# Tuning a nanobody against albonoursin synthase

The nanobody covered a patch of bacterial albonoursin synthase built from short helical stretches and neighboring loops, where prolines and other nonpolar residues lay among charged side chains.

Target sequence: MKFIELAEKRCSIRSFKPDPVPDVLLNEVLTAGSLAPTAKNLQPFQFIVVRAESGLDALSAAYPAPFLREAPVVIVVCVEAEKGWVRKRHDNKNYAEVDAAIAADHMTLAAADLGLGTCWIGAFDPGAVSEAMGLPDGVEPITMLPLGYPNMAGLAKIRKPLEDLVRYEHW

Starting nanobody: QVQLQESGGGLVQPGGSLRLSCAASGSSFRIYGMGWYRQPPGKQREWVATIQTNGSAKYADSVKGRFAISRDNAKNTVYLQMNDLKPEDTAVYYCNADIEFDISWGQGTQVTVSS

Here is the predicted structure of the unmutated complex.
């Protein structure tokens, strides 16, 4: 499959079959995330794989969306901000969240390529998810990715016209 | 705008039954999953049950065999039949629904299980 076709195919899935995700496919998804580029190759992220009923219940209490509990697996993508690259010579921007977002999106693309579905969730209460997952100080969740076989057709993508997103030479 | 409204809560003796309903109203286009959650007194909100458009349901271990979730897609309504109620089921019960990429909530209905 051409990459542009994969990018068109990957969409947010909000209904999942109960079928378990085979370990080999889960490992391929996680591997894709681990291969993401990072600033200075620092890789300042951790992936928490949640498959046990108690963990899934806890996440569903922390972020109560029906589709979250439908998925047989949830991957919680966390950053270790202190391990991130900081643009100290200029504006002190910490790139750890950028790095982790790239890793998470690599996982969403890999899942779609394997016939799985994901949904990139950002609207959770970070404190509630941190408590549910027992995160230590300095570790923050940036997204949750429910993972499973889709129980819905992908929705048509609606994007701004490309010309509205592209500028040439200057702003 | 979609609004969700719960009903059917109340006071019941241990071992009793209640049936909660939650109806979506307004200009709703597509409803995906629907669910029930509860907040016991002094505790964090917890998940109770979810149901997909095709009727496939999941339950928290604490309610399996006692509660049954169902939905009527024509009426945009989800139900929770609660049997063999116990004092620990006392909580405010909330429904929610995934409506066109957004999670909508009801206002909650009180269930009190007490002799």
């Amino acid at each position: 499959m051409k990459f542009i076709e994969l990018a068109e195919k990957r969409c947010s899935i909000r209904s999942f079959k109960p079928d378990p995700v085979p370990d080999v496919l889960l490992n391929e998804v996680l591997t894709a995330g681990s291969l993401a580029p990072t600033a200075k190759n620092l890789q300042p992220f951790q992936f928490i794989v949640v498959r046990a009923e108690s963990g899934l219940d806890a996440l569903s209490a922390a972020y109560p969306a029906p589709f979250l509990r439908e998925a047989p697996v949830v991957i919680v993508v966390c950053v270790e901000a202190e391990k991130g690259w900081v643009r100290k010579r200029h504006d002190n921007k910490n790139y750890a969240e950028v790095d982790a977002a790239i890793a998470a999106d690599h996982m969403t693309l890999a899942a779609a390529d394997l016939g799985l579905g994901t949904c990139w969730i950002g609207a959770f209460d970070p404190g509630a998810v941190s408590e549910a997952m027992g995160l230590p100080d300095g570790v923050e969740p940036i997204t949750m990715l429910p993972l499973g076989y889709p129980n819905m057709a992908g929705l048509a993508k609606i994007r701004k016209p490309l010309e509205d997103l592209v500028r040439y030479e200057h702003w | 705008q979609v609004q969700l409204q719960e009903s059917g809560g109340g006071l019941v003796q241990p071992g009793g039954s209640l049936r909660l309903s939650c109806a979506a109203s307004g200009s709703s286009f597509r409803i995906y999953g629907m669910g029930w959650y509860r907040q016991p007194p002094g505790k964090q909100r917890e998940w109770v049950a979810t149901i997909q458009t095709n009727g496939s349901a999941k339950y928290a271990d604490s309610v399996k065999g006692r509660f049954a979730i169902s939905r009527d897609n024509a009426k945009n309504t989800v139900y929770l039949q609660m049997n063999d109620l116990k004092p620990e089921d006392t909580a405010v019960y909330y429904c929610n629904a995934d409506i066109e990429f957004d999670i909508s909530w009801g206002q909650g209905t009180q269930v009190t299980v007490s002799s």

The target's surface included Arg14 to Phe16, Asp57 to Glu70, and Asn151 to Leu155. Numbering runs sequentially along each chain, without an antibody scheme. All structures and binding changes were computed, not measured, with outcomes reflecting how a structure prediction model rated each interface.

Every replacement was in the nanobody. Each design was built on and compared with the current lead, initially the starting sequence.

## 1. Gly33→Leu and Gln52→Asn

This pair scored below the starting nanobody. Gly33 in CDR1 had grazed the target's Pro66 and Glu70, while Gln52 in CDR2 had hydrogen-bonded to Glu70, Asn151 and the Phe16 backbone. The variant had no reliable pose, but leucine may have crowded the interface, or the shorter asparagine may have missed those partners.

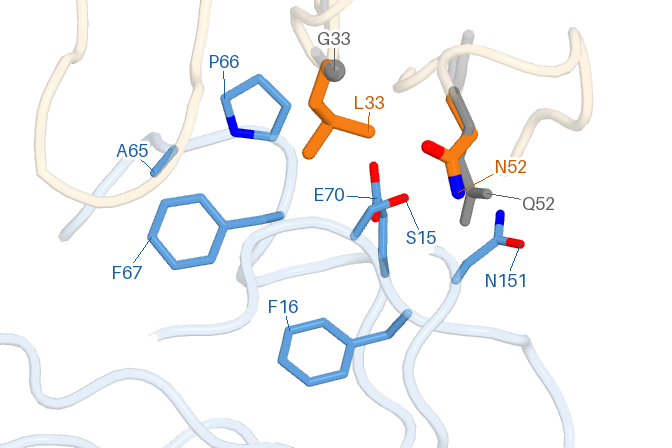
Gln52→Asn and Gly33→Leu laid onto the earlier pose near the target's Phe16, Pro66, Glu70 and Asn151, with old side chains gray, new ones orange and target residues blue. Each close-up shows one of several predicted models, with close polar atoms joined by dashes; only those that persist from model to model count as bonds in the text.

## 2. Phe101→Pro

Proline at CDR3 position 101 was predicted to be deleterious. Phenylalanine had rested against the target's Arg14 and Leu155. No convincing placement emerged for the variant; proline offers less surface and restricts the backbone, and either could have mattered.

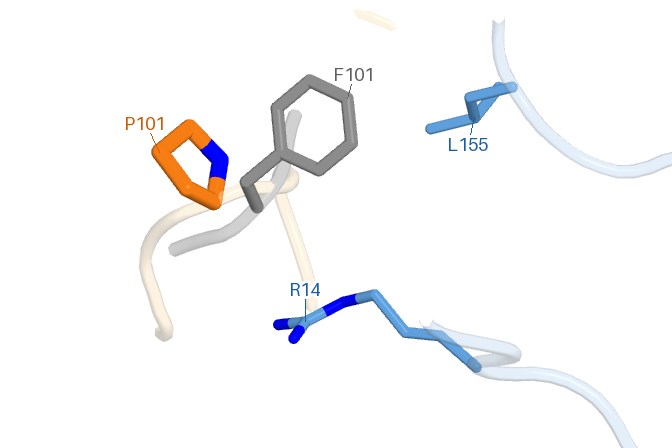
Phe101→Pro beside the target's Arg14 and Leu155.

## 3. Tyr32→Arg

Tyr32→Arg made a much poorer predicted binder. This CDR1 tyrosine had only brushed the target's Arg14, Met152 and Leu155. A positive charge near Arg14 could have been repelled, though the variant's position was too uncertain to tell.

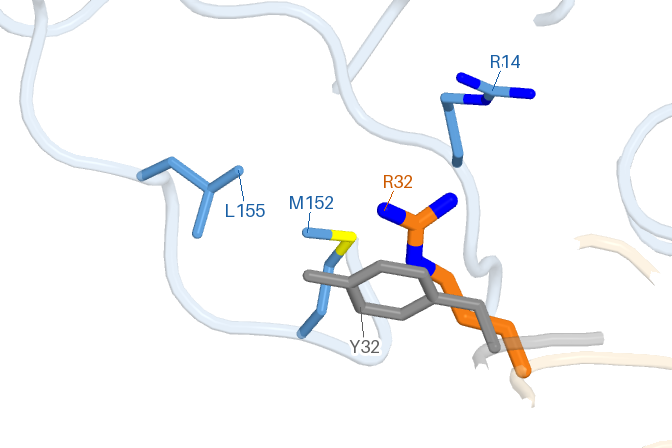
Tyr32→Arg with the target's Arg14, Met152 and Leu155.

## 4. Lys58→Arg

With Lys58→Arg, the design scored below the current lead. The CDR2 lysine had hydrogen-bonded to the backbone of the target's Arg69 and Glu70, despite Arg69's like charge. Arginine's broader tip may have fitted less well, but there was no dependable pose to inspect.

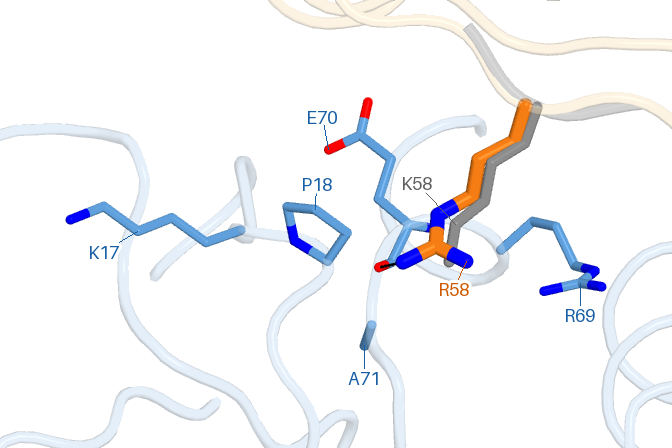
Lys58→Arg near the target's Arg69, Glu70 and Ala71.

## 5. Thr50→His and Asp102→Gly

Together these replacements were predicted to be strongly deleterious. Thr50 in CDR2 had leaned on the target's Pro66, and Asp102 in CDR3 had skimmed Arg14. The modelled complex was unresolved, leaving both an oversized histidine and a loosened CDR3 as possible causes.

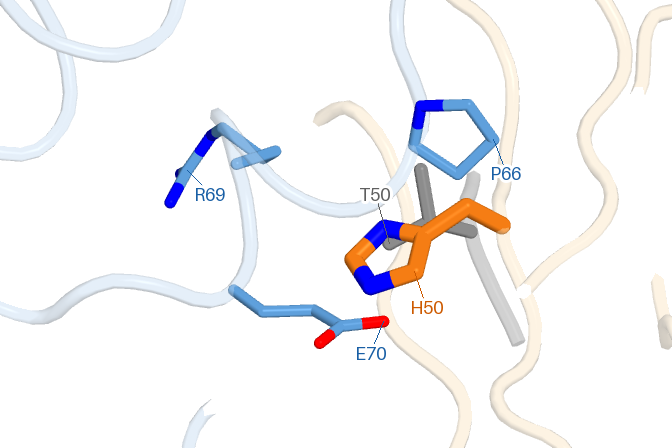
Thr50→His beside the target's Pro66, Arg69 and Glu70.

## 6. Gln52→His and Asp98→Glu

This combination scored far below the current lead. Gln52 had supplied hydrogen bonds, and Asp98 in CDR3 had formed a salt bridge with the target's Arg14. Histidine changed the shape of one, and glutamate lengthened the other. With no trustworthy pose, neither could be singled out.

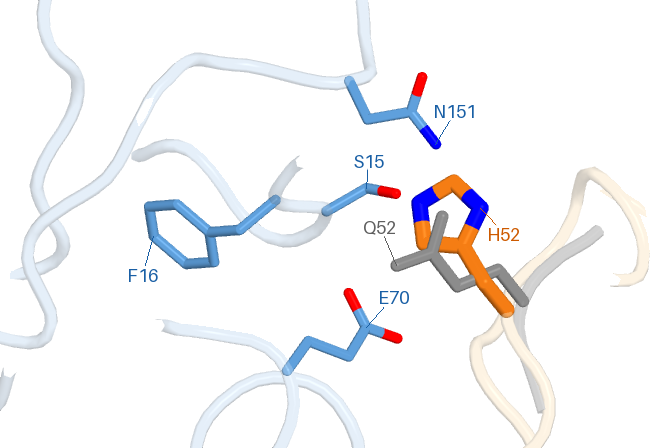
Gln52→His laid onto the earlier pose near the target's Ser15, Phe16, Glu70 and Asn151.

## 7. Asn54→Asp and Asp98→Phe

The design carrying Asn54→Asp and Asp98→Phe was a much better predicted binder and became the current lead. In CDR2, Asp54 hydrogen-bonded to the target's Asn151, which asparagine had only grazed. Phe98 gave up the salt bridge and nestled against the target's Arg14, Ala65 and Phe67. An aromatic ring plausibly suited this site, since it can lie along arginine while covering nonpolar neighbors, but neither replacement was tested alone.

Elsewhere, the nanobody's Arg30 met Leu155, Tyr32 settled against Arg14, and Tyr37 gained a hydrogen bond to the Pro64 backbone. Phe101 lost its contact with Leu155.

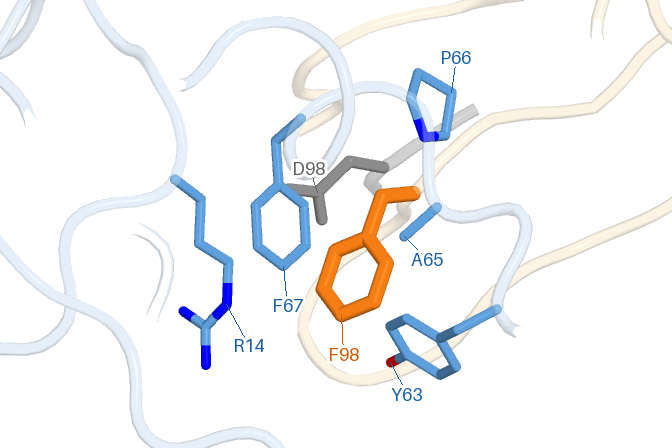
Asp98→Phe among the target's Arg14, Ala65 and Phe67.

## 8. Ser56→Tyr

Tyrosine in place of Ser56 scored far below the new lead. This CDR2 serine had made no lasting contact with the target, and the variant could not be placed reliably. The contacts did not explain the drop, though added bulk may have disturbed the loop.

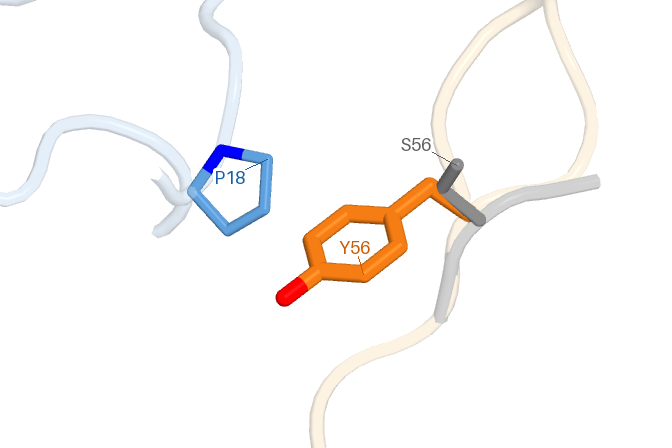
Ser56→Tyr laid onto the earlier pose near the target's Pro18.

## 9. Thr53→Pro

The prediction for Thr53→Pro was strongly deleterious. Thr53 had no persistent target partner, and the variant's pose was uncertain. Proline might have distorted the CDR2 backbone between the hydrogen-bonding Gln52 and Asp54.

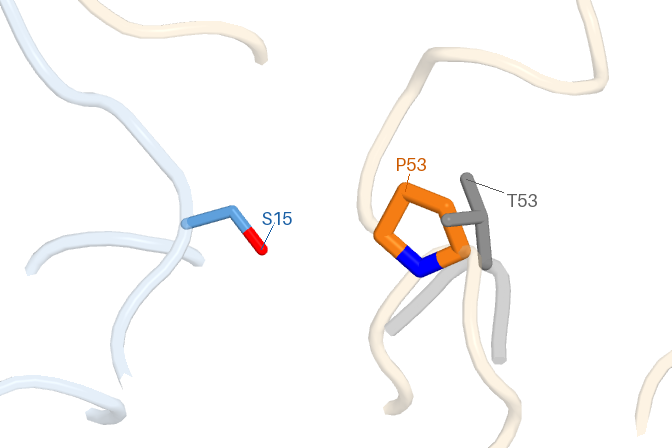
Thr53→Pro laid onto the earlier pose near the target's Ser15.

## 10. Arg30→Ile

Arg30→Ile was predicted to be neutral and was not carried forward. The CDR1 arginine had touched the target's Leu155, whereas isoleucine found no regular partner. That contact apparently contributed little.

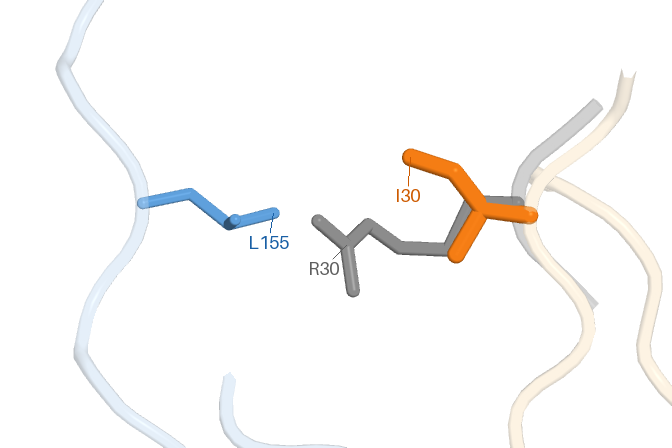
Arg30→Ile near the target's Leu155.

## 11. Tyr32→Glu and Gln52→His

These replacements yielded a much poorer predicted binder. Tyr32 had lain against the target's Arg14 and Met152; glutamate merely brushed Arg14, despite their opposite charges. His52 still hydrogen-bonded to Ser15 and touched Glu70, but lost glutamine's bonds to Asn151 and the Phe16 backbone. The nanobody's Phe101 gained contact with Arg14, evidently too little to compensate.

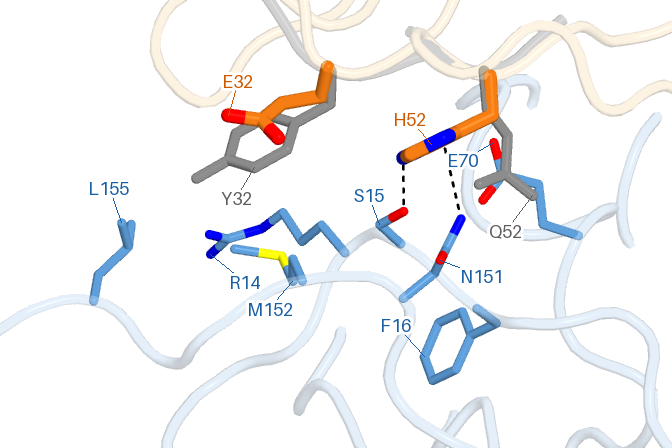
Gln52→His and Tyr32→Glu with the target's Arg14, Ser15, Phe16, Glu70, Asn151 and Met152.

## 12. Asp54→Tyr and Phe98→Tyr

The double tyrosine design scored far below the current lead and lacked a credible pose. Asp54's bond to the target's Asn151 may have been lost, or the extra hydroxyl at position 98 may have sat badly near Ala65 and Phe67.

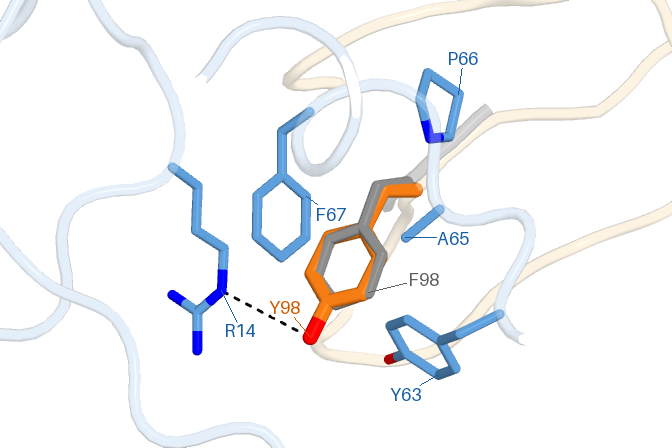
Phe98→Tyr beside the target's Arg14, Ala65 and Phe67.

## 13. Asp54→Val and Lys58→Leu

Introducing valine and leucine here was predicted to be strongly deleterious. Neither side chain can make the hydrogen bonds that Asp54 had made to the target's Asn151, or Lys58 to the Arg69 and Glu70 backbone. That loss was a plausible cause, although no firm placement emerged.

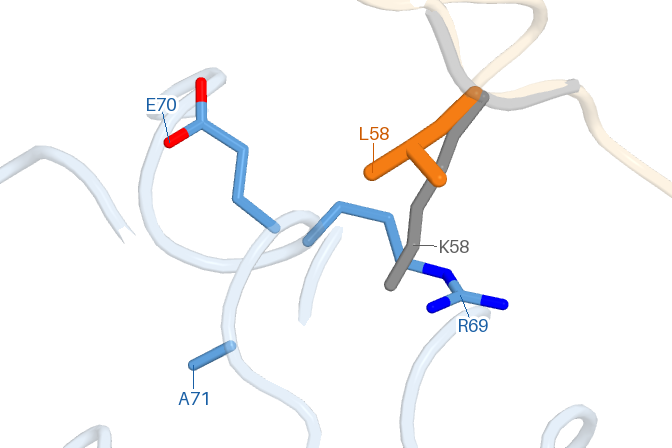
Lys58→Leu laid onto the earlier pose near the target's Arg69, Glu70 and Ala71.

## 14. Thr50→Ser

Serine at position 50 gave a much poorer predicted binder. Threonine had sat against the target's Pro66, while serine kept no consistent contact. The two differ by just a methyl group, suggesting that this small nonpolar surface mattered to the fit.

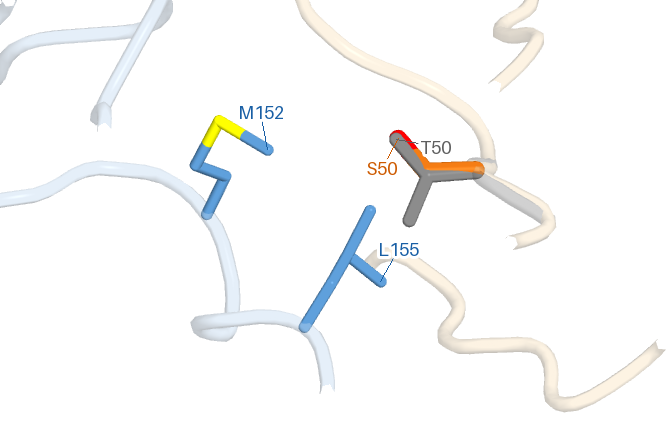
Thr50→Ser, with the old binder laid onto the new pose and the target's Met152 and Leu155 drawn.

## 15. Ser56→Tyr and Phe98→Ala

This design scored far below the current lead, with no settled pose. Alanine removed the ring that had contacted the target's Arg14, Ala65 and Phe67. However, Ser56→Tyr alone had already caused a large predicted loss, so alanine's share was unknown.

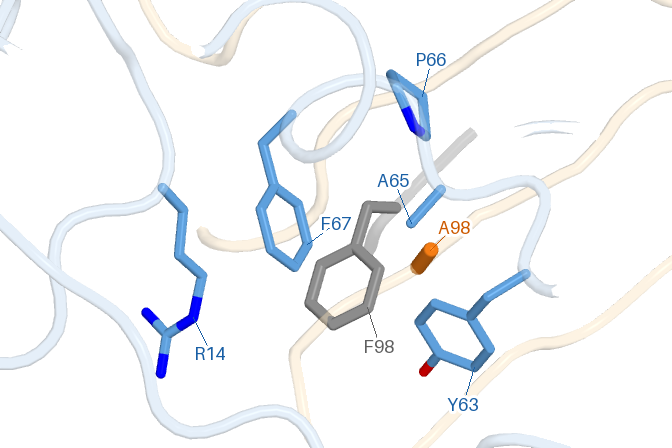
Phe98→Ala among the target's Arg14, Ala65 and Phe67.

## 16. Phe29→Ser

Phe29→Ser was predicted to be beneficial and was kept. Neither residue at this CDR1 position held a contact with the target, so direct interactions did not explain the gain. A change in loop shape was one possibility.

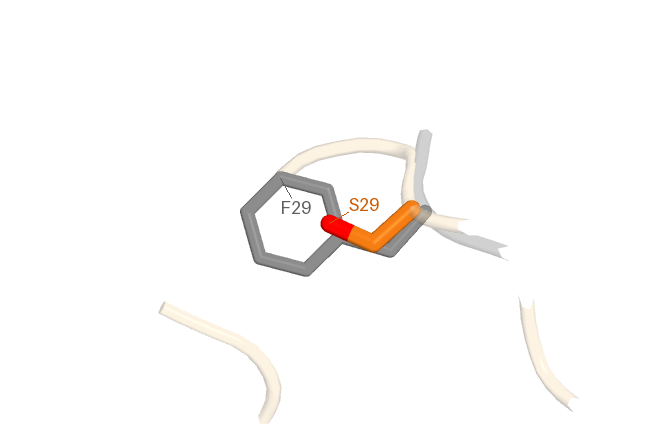
Phe29→Ser, with no target residue close enough to be drawn.

## What this target wants from a binder

Design 16 was the best overall, combining Phe29→Ser, Asn54→Asp and Asp98→Phe. It was a much better predicted binder than the start, with a confidently modelled interface.

Final nanobody: QVQLQESGGGLVQPGGSLRLSCAASGSSSRIYGMGWYRQPPGKQREWVATIQTDGSAKYADSVKGRFAISRDNAKNTVYLQMNDLKPEDTAVYYCNAFIEFDISWGQGTQVTVSS

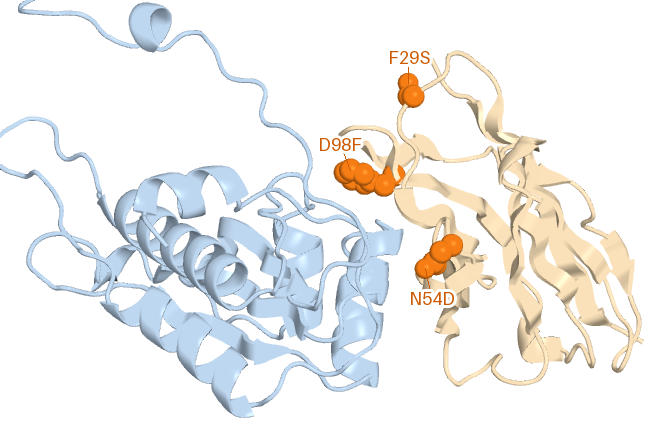
The final complex, with the target pale blue, the nanobody pale orange and the replaced side chains as orange spheres.

The predictions favored aromatic rings around the target's Arg14: the nanobody's Tyr32, which also reached Met152, and Phe98, which also met Ala65 and Phe67. Around the target's Pro66, they favored threonine at position 50. Polar side chains carried the hydrogen bonds, with Gln52 reaching Ser15, Phe16 and Asn151, Asp54 reaching Asn151, and Lys58 reaching the Arg69 and Glu70 backbone. The preferences at 52, 54 and 98 rested on paired replacements and were less certain.

The nanobody's Tyr37, Asn96, Ile103 and Trp105 surrounded the target's Pro64, and Trp47 covered Asp57, Ser60 and Arg69, but none was varied. Position 30 tolerated isoleucine, and serine was preferred at 29.

The predictions argued against charged residues at 32, serine at 50, tyrosine at 56, arginine at 58, and proline at 53 or 101. Even conservative replacements, and ones at positions without steady target contacts, could weaken predicted binding.